# Mutating a nanobody against a tail assembly chaperone

The target is a tail assembly chaperone from Enterobacterales.

Target sequence: MAKKVCFNPNPTFSIPVMIPRAGDDDGELIITFKNKQRAELEALEKALSEKLAAQREENKFTNEPTADYLMEICQGWELPEEFNRDNVITLLENYARAFDSISSAYTREMMAIREKN

Starting nanobody (VHH), numbered sequentially along the chain: EVQLLESGGGEVQPGGSLRLSCAASGFIFRLSGLSWYRQAPGKQREWVSTIILQEYKFYAESVKGRFTISRDNAKNTLYLQMSSLRAEDTAVYYCARENLAGGGAVRGDDLDVWGQGTLVTVKP

Predicted structure:
Amino acid sequence: MAKKVCFNPNPTFSIPVMIPRAGDDDGELIITFKNKQRAELEALEKALSEKLAAQREENKFTNEPTADYLMEICQGWELPEEFNRDNVITLLENYARAFDSISSAYTREMMAIREKN
Amino acid sequence: EVQLLESGGGEVQPGGSLRLSCAASGFIFRLSGLSWYRQAPGKQREWVSTIILQEYKFYAESVKGRFTISRDNAKNTLYLQMSSLRAEDTAVYYCARENLAGGGAVRGDDLDVWGQGTLVTVKP
């Protein structure tokens, strides 16, 4: 039987994200995400886009814009290292596909929640 | 699995127009940076245009003012509207997904997924 709908959804949810690794099978990273309202998420995506465009105009290619976005949508992870901006940047530097994997998992889960509602 | 499929190529007279499409699946389209590249016979693959989200569009100097990149997130489709076509625009055109690690590179060296291409021939 389906669980009852609460007016306010849980503020966070945790899902496994499969991270591609050079020379290895994908690794599993469990991330706790924030349950954002649509308007807030759209504003965060626009902010990311603005930072990426600015970097392209400067011929600058760093993981600061992508890490900023992850800091906004994530609350934590199941790694021994502390969840903070510097460690997120390091993760993205160590795993070239990690941003795509994490952001896609989040967006897919948020879309599935919205489609069922 | 990420898939990209180009279409809309064909033969056209100089000064003509074509609209290329790229159907995408297997990834979250609206968050991806997307690009068009082209390769003429005997030449290296050359960047044409990149779009980040809906708002940020970048063009190679050789196509500025003649080509327009756009995307339809509801249909998971990337477009390249080409006008004022010239013989030197003859090439196989490819769409590609940008790898956003490292700030979203726009050059071919950092792309991780390519389509199979669609041929555009501008008659001499």
């Amino acid at each position: 039987m389906a669980k009852k709908v609460c007016f306010n959804p849980n503020p966070t949810f945790s899902i496994p994200v499969m991270i591609p690794r050079a020379g290895d099978d994908d690794g599993e990273l469990i991330i706790t995400f924030k349950n954002k309202q649509r308007a807030e998420l759209e504003a965060l995506e626009k902010a990311l886009s603005e930072k990426l465009a600015a970097q392209r105009e400067e011929n600058k290619f760093t993981n600061e814009p992508t890490a900023d976005y992850l800091m906004e949508i994530c609350q934590g992870w199941e790694l021994p290292e502390e969840f903070n901006r510097d460690n997120v940047i390091t993760l993205l530097e160590n795993y070239a596909r990690a941003f795509d994997s994490i952001s896609s998992a989040y967006t897919r889960e948020m879309m599935a929640i919205r489609e069922k509602n | 699995e990420v898939q990209l499929l180009e279409s809309g190529g064909g033969e056209v007279q100089p000064g003509g127009s074509l609209r290329l499409s790229c159907a995408a699946s297997g990834f979250i389209f609206r968050l991806s940076g997307l690009s068009w590249y082209r390769q003429a016979p005997g030449k290296q693959r050359e960047w044409v245009s990149t779009i980040i989200l809906q708002e940020y569009k970048f063009y190679a100097e050789s196509v500025k003012g003649r080509f327009t990149i756009s995307r339809d997130n509801a249909k998971n489709t990337l477009y390249l509207q080409m006008s004022s076509l010239r013989a030197e625009d003859t090439a196989v055109y490819y769409c590609a997904r940008e790898n956003l690690a490292g700030g979203g590179a726009v050059r071919g060296d950092d792309l991780d997924v390519w389509g199979q291409g669609t041929l555009v021939t501008v008659k001499p």

Every structure and binding outcome described here is computed, and none is measured.

## Step 1: A101G

A101G, in the nanobody's CDR3, is predicted to boost binding. The starting design cannot be placed reliably on the target, whereas the mutant takes up a defined position, with Gly101 just grazing target Asn63 and Ala96. So light a contact hardly explains the gain. More likely, removing the methyl group relieves crowding or lets the loop bend in a way that alanine disfavors. This design becomes the running best.

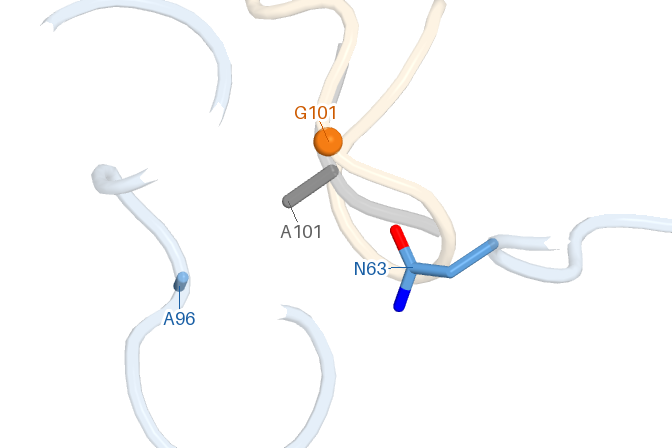
A101G near target Asn63 and Ala96, with the old side chain in gray, the new one in orange and target residues in blue. The close-ups each come from a single predicted structure, whose polar contacts are dashed; only those that persist from model to model count as bonds in the text.

## Step 2: N99Y

With N99Y in CDR3, predicted affinity falls. Binder Asn99 rests against target Arg97 in the running best, but the tyrosine variant has no dependable bound arrangement. Aromatic rings often stack well on arginine, so the trouble may be a lack of room for this large, rigid side chain. Asn99 stays.

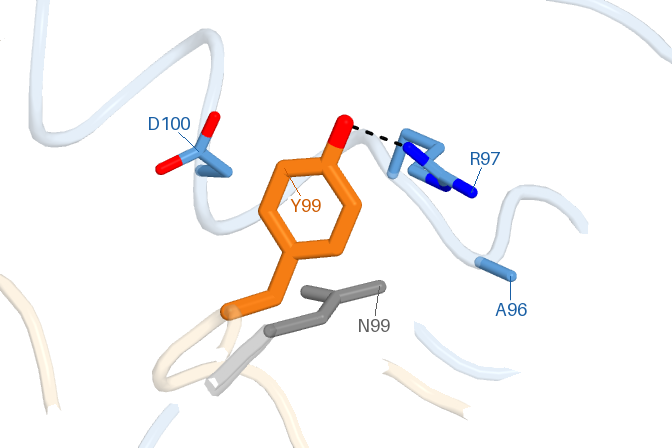
N99Y with target Ala96, Arg97 and Asp100.

## Step 3: I28S+R97N

The double mutation I28S+R97N comes out behind in the prediction and is dropped. Binder Ile28, in CDR1, lies against target Thr107, while binder Arg97, in CDR3, forms a salt bridge with target Asp100. Serine offers much less nonpolar surface, asparagine has no charge, and the mutant no longer docks convincingly. Either loss could be responsible.

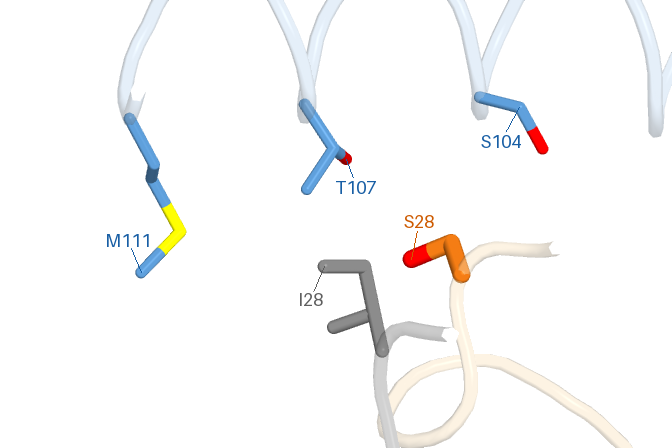
I28S beside target Ser104, Thr107 and Met111.

## Step 4: I52Q+L53V

The modelled interface deteriorates when CDR2 receives I52Q+L53V. In the running best, binder Ile52 covers Ser49, Leu52 and Ala53 on a target helix, and binder Leu53 also meets that serine. The mutant's placement is uncertain. A polar amide may suit this mostly nonpolar patch poorly, or valine may be too short, but the two effects cannot be separated. Neither mutation is kept.

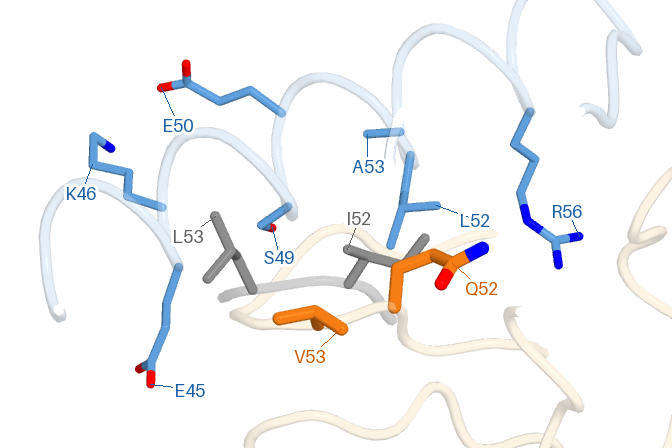
I52Q+L53V with target residues including Ser49, Leu52 and Ala53.

## Step 5: L100F

Predicted binding is weaker with L100F, so leucine stays. Binder Leu100 makes a hydrophobic contact from CDR3 to target Leu52 and Phe99, and with phenylalanine no trustworthy complex emerges. Both side chains are nonpolar, which suggests that the flat ring is a poorer fit in shape, at least with the rest of the binder unchanged.

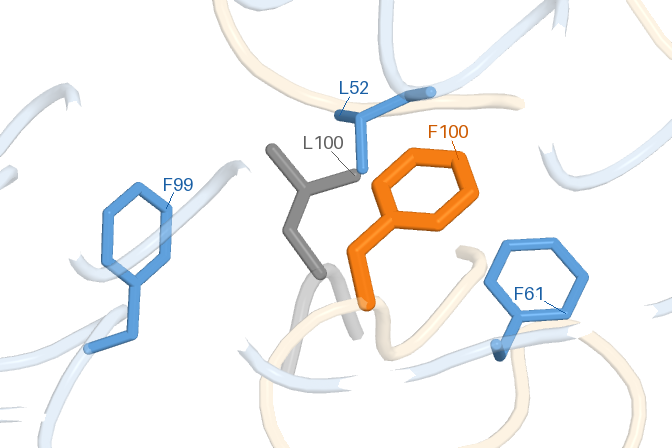
L100F among target Leu52, Phe61 and Phe99.

## Step 6: L53R+L100Y

L53R+L100Y leaves predicted affinity about level. Binder Arg53 keeps the contact with target Ser49 and adds target Lys46, while binder Tyr100 sits against target Leu52 and Phe99 as leucine does. Elsewhere, binder Glu98 gains a salt bridge to target Arg56, and binder Asp112 is no longer close to the like charge of target Asp100.

An aromatic ring can therefore fit at position 100, though it is unclear whether the hydroxyl or the accompanying mutation makes the difference from step 5. The running best is unchanged.

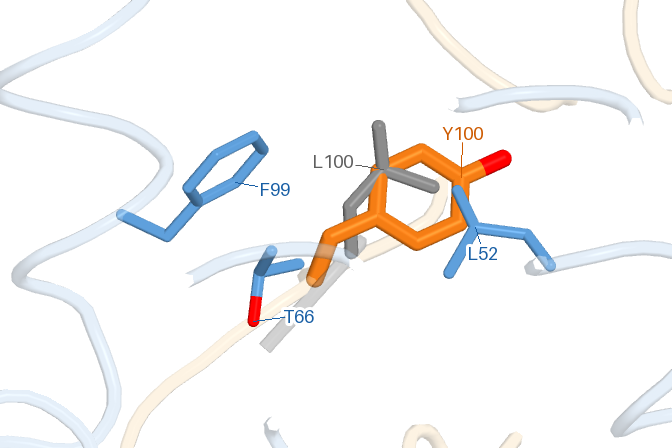
L100Y with target Leu52, Thr66 and Phe99.

## Step 7: I52Y

I52Y makes no clear difference to predicted binding and is not adopted. Binder Tyr52 retains isoleucine's contacts with target Leu52 and Ala53 but gives up target Ser49. Binder Tyr56 picks up that serine and hydrogen-bonds to target Lys46, which binder Leu53 now also touches. The close approach of binder Asp112 to target Asp100 again disappears. CDR2 seems to accommodate the ring by trading contacts, with no net benefit.

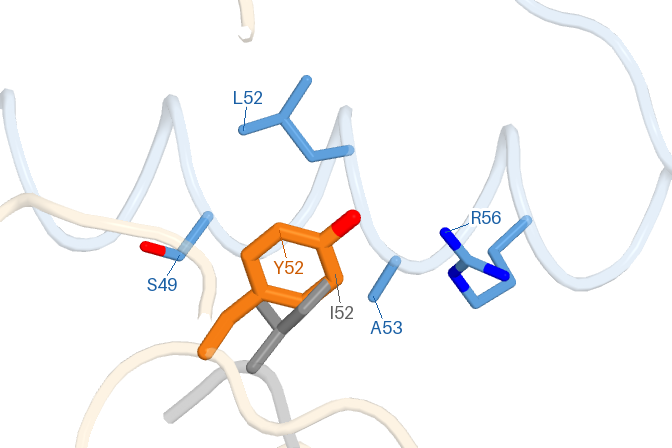
I52Y alongside target Ser49, Leu52, Ala53 and Arg56.

## Step 8: D112Y

D112Y, in CDR3, is predicted to diminish binding. Binder Asp112 has mixed surroundings: it leans on target Arg97 and forms a salt bridge with it, but also lies near the negative target Asp100. Tyrosine removes both attraction and repulsion, and the binder loses its well-defined position. The salt bridge plausibly outweighs the repulsion, although the added bulk could also hurt. Asp112 is retained.

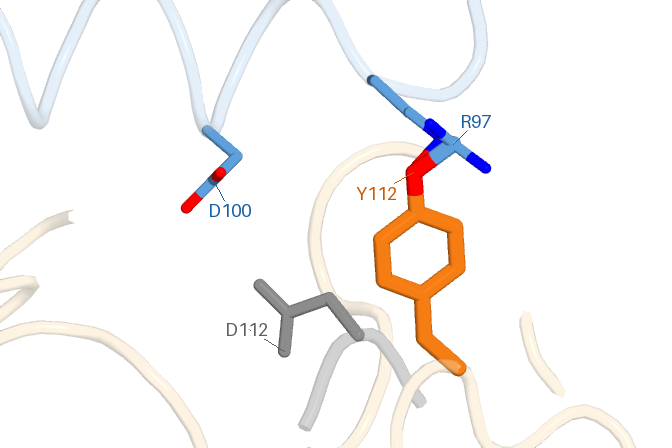
D112Y next to target Arg97 and Asp100.

## Step 9: L53K+G102L

Predicted affinity falls with L53K+G102L, and the pair is discarded. In the running best, binder Leu53 touches target Ser49, and the backbone of binder Gly102 hydrogen-bonds to target Asn63. The mutant yields no reliable complex to compare. Since a positive residue is tolerated at position 53 in step 6, suspicion falls more on the bulky leucine in a glycine-rich stretch of CDR3, but no variant isolates it.

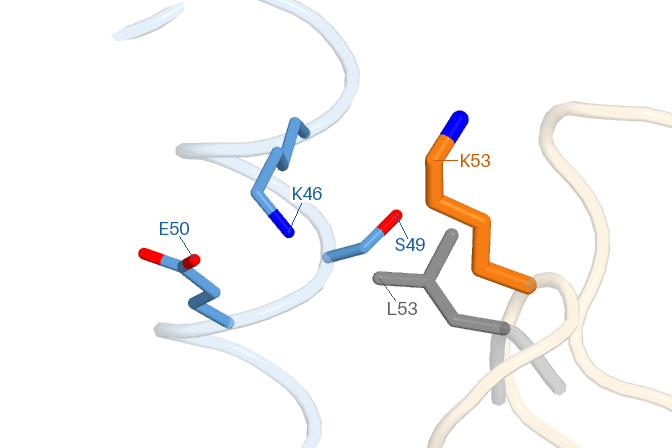
L53K near target Lys46, Ser49 and Glu50.

## Step 10: N99R

N99R comes out behind the running best in the prediction. It replaces the small, neutral residue touching target Arg97 with a long, positive one, and the docking becomes uncertain. Repulsion between the two arginines is a reasonable guess, despite the nearby target Asp100. Size may matter too, given the result with tyrosine. Asn99 remains.

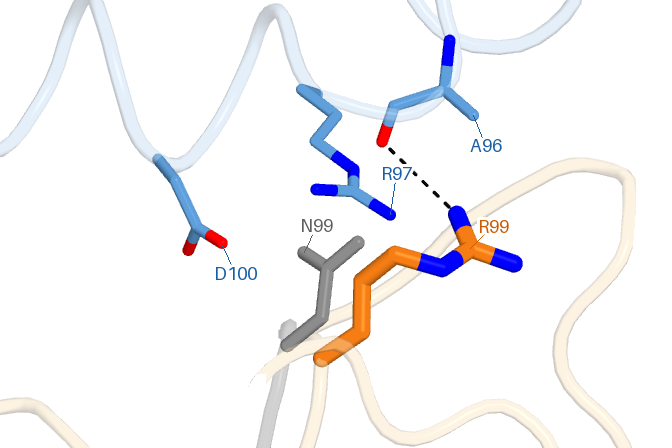
N99R beside target Ala96, Arg97 and Asp100.

## Step 11: L53I

With L53I, predicted binding is essentially unchanged. The side chain's contact shifts from target Ser49 to target Leu48, and binder Tyr56 takes over the serine. Together with step 6, this suggests that binder position 53 is fairly permissive. The running best keeps its leucine.

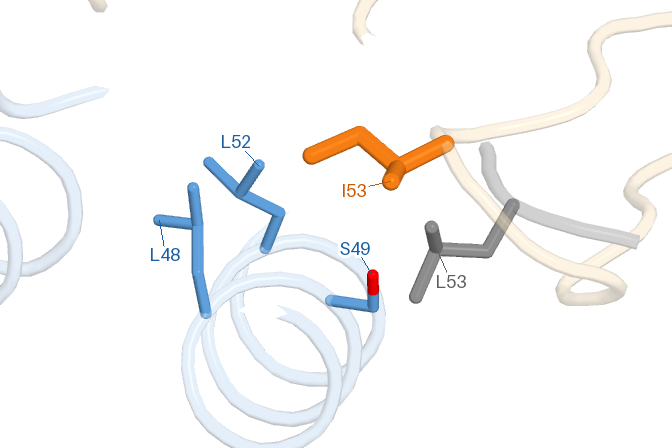
L53I with target Leu48, Ser49 and Leu52, the old binder overlaid on the new pose.

## Step 12: R30S+D112S

R30S+D112S gives weaker predicted binding and is not carried forward. Binder Arg30, in CDR1, pairs with target Glu45, and binder Asp112 pairs with target Arg97. Serine can sustain neither salt bridge, and the mutant finds no convincing position. The result fits a role for complementary charges without showing which pair matters more.

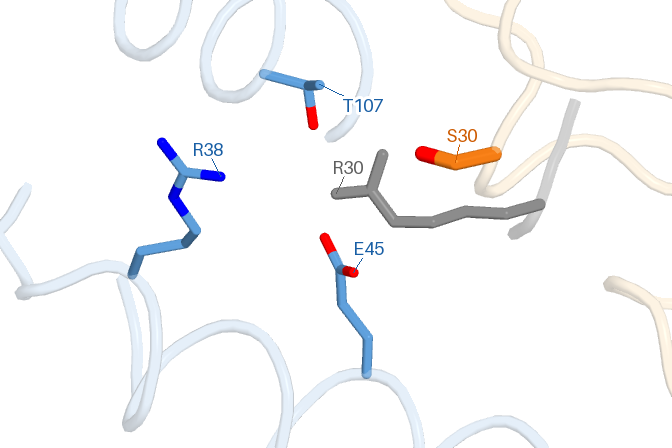
R30S with target Arg38, Glu45 and Thr107.

## Step 13: T50Y

Under T50Y, in CDR2, the modelled interface deteriorates. Binder Thr50 sits against target Arg56 and hydrogen-bonds to it, whereas the tyrosine variant cannot be docked with confidence. Tyrosine also has a hydroxyl, but carries it much farther from the backbone, so it probably overshoots or crowds the arginine. Threonine stays.

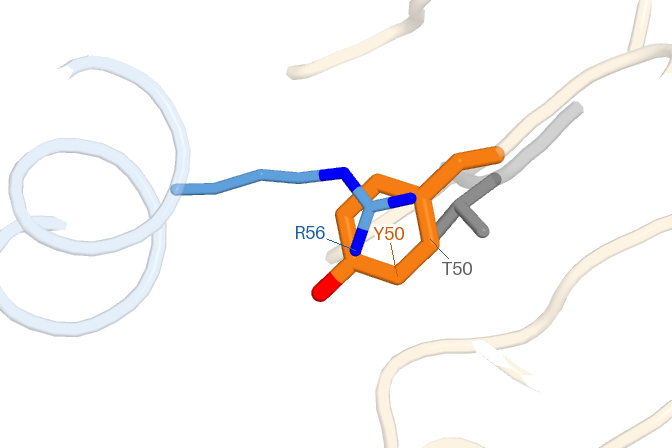
T50Y and target Arg56.

## Step 14: G102S

Predicted affinity holds about steady with G102S. The backbone hydrogen bond from binder Gly102 to target Asn63 gives way to a faint contact with target Asn63 and Ala96. Binder Tyr56 gains target Ser49, while binder Arg97 comes close to the like-charged target Arg97. A small side chain appears tolerable here, and the hydrogen bond seems dispensable or compensated for. Glycine remains in the running best.

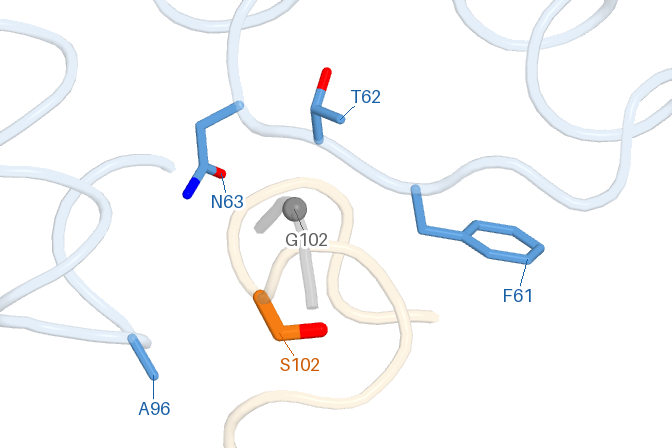
G102S near target Phe61, Thr62, Asn63 and Ala96.

## Step 15: Q54G+N99L

Predicted affinity rises with Q54G+N99L. Binder Gln54 has no consistent target partner, and Gly54 only brushes target Ser49. Binder Leu99 keeps asparagine's contact with target Arg97 and extends to target Asp100.

The changes spread further. Binder Leu31 meets target Thr107, binder Tyr56 replaces binder Ile52 against target Ser49, and binder Glu98 forms a salt bridge with target Arg56. Binder Asp112 also ceases to crowd the like charge of target Asp100.

Leucine may fill a space too tight for tyrosine or arginine, and glycine may let CDR2 settle differently, but neither can be credited alone. Both join A101G in the running best.

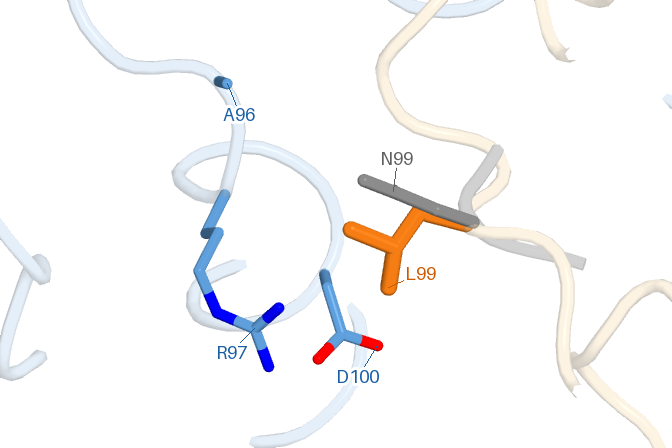
N99L with target Ala96, Arg97 and Asp100.

## Step 16: E55D

E55D, in CDR2, makes predicted binding much stronger and enters the running best. Neither Glu55 nor Asp55 of the binder touches the target consistently, so the contacts do not explain this large gain. The mutation keeps the charge and shortens the side chain by one methylene. Aspartate is common in tight turns and might favor a useful loop shape beside binder Gly54, but that is conjecture.

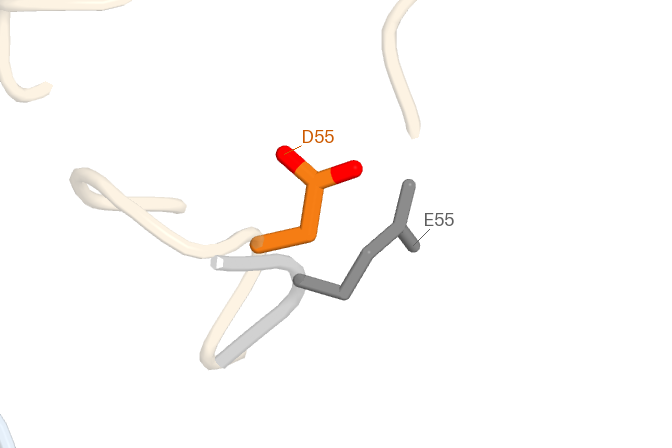
E55D, with no target residue near enough to be drawn.

## Step 17: G54D

G54D comes out far behind in the prediction. Binder Gly54 lightly touches target Ser49, while Asp54 finds no lasting partner. Binder Ile52 loses target Ala53, although binder Leu31 gains target Glu45 and binder Asp55 forms a salt bridge with target Lys46.

A new salt bridge is thus no guarantee of a better prediction. Adjacent aspartates, or the loss of glycine's flexibility, may reshape CDR2, though the contacts alone do not account for so large a drop. Gly54 stays.

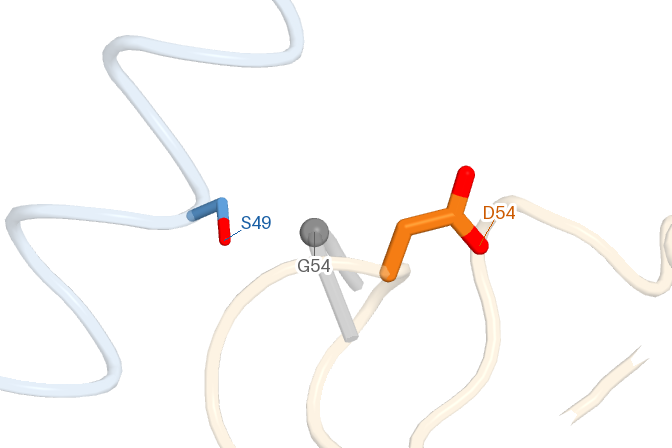
G54D near target Ser49.

## The best design and what the target wants

The overall best carries Q54G+E55D+N99L+A101G. Its predicted binding is far stronger than that of the starting design, and its interface is modelled with moderate confidence.

Final sequence: EVQLLESGGGEVQPGGSLRLSCAASGFIFRLSGLSWYRQAPGKQREWVSTIILGDYKFYAESVKGRFTISRDNAKNTLYLQMSSLRAEDTAVYYCARELLGGGGAVRGDDLDVWGQGTLVTVKP

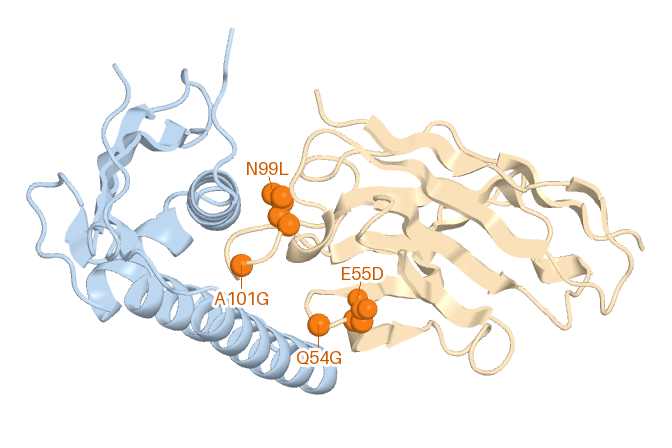
The whole final complex, with the target in pale blue, the binder in pale orange and the side chains that differ from the start as orange spheres.

The predictions favor nonpolar side chains laid along the target's helices. Binder Ile52 covers target Leu52 and Ala53, binder Leu100 meets target Leu52 and Phe99, and binder Leu99 rests on target Arg97 and Asp100. Binder Leu53, Tyr56 and Phe58 extend the contact along the target helix from Leu48 to Glu57, and binder Ile28 and Leu31 meet target Thr107. Positions 52 and 53 accept some substitutions, though none tried brings a gain.

Around this surface, the models favor matched charges: binder Arg30 with target Glu45, binder Arg97 with target Asp100, and binder Glu98 with target Arg56, though none of these pairs is tested alone. Binder Asp112 also looks worth keeping, even though it is not among the final design's main contacts. Small residues are favored at binder Thr50, against target Arg56, and at binder Gly102, whose backbone hydrogen-bonds to target Asn63. The same goes for binder Gly54, Asp55 and Gly101, which make little or no contact and may act through loop shape.

On the binder, the predictions disfavor tyrosine at 50, 99 or 112, arginine at 99, phenylalanine at 100 and, especially, aspartate at 54. They favor medium-sized aliphatic residues at the center of the interface, charges paired around them, and compact residues in the neighboring loop positions.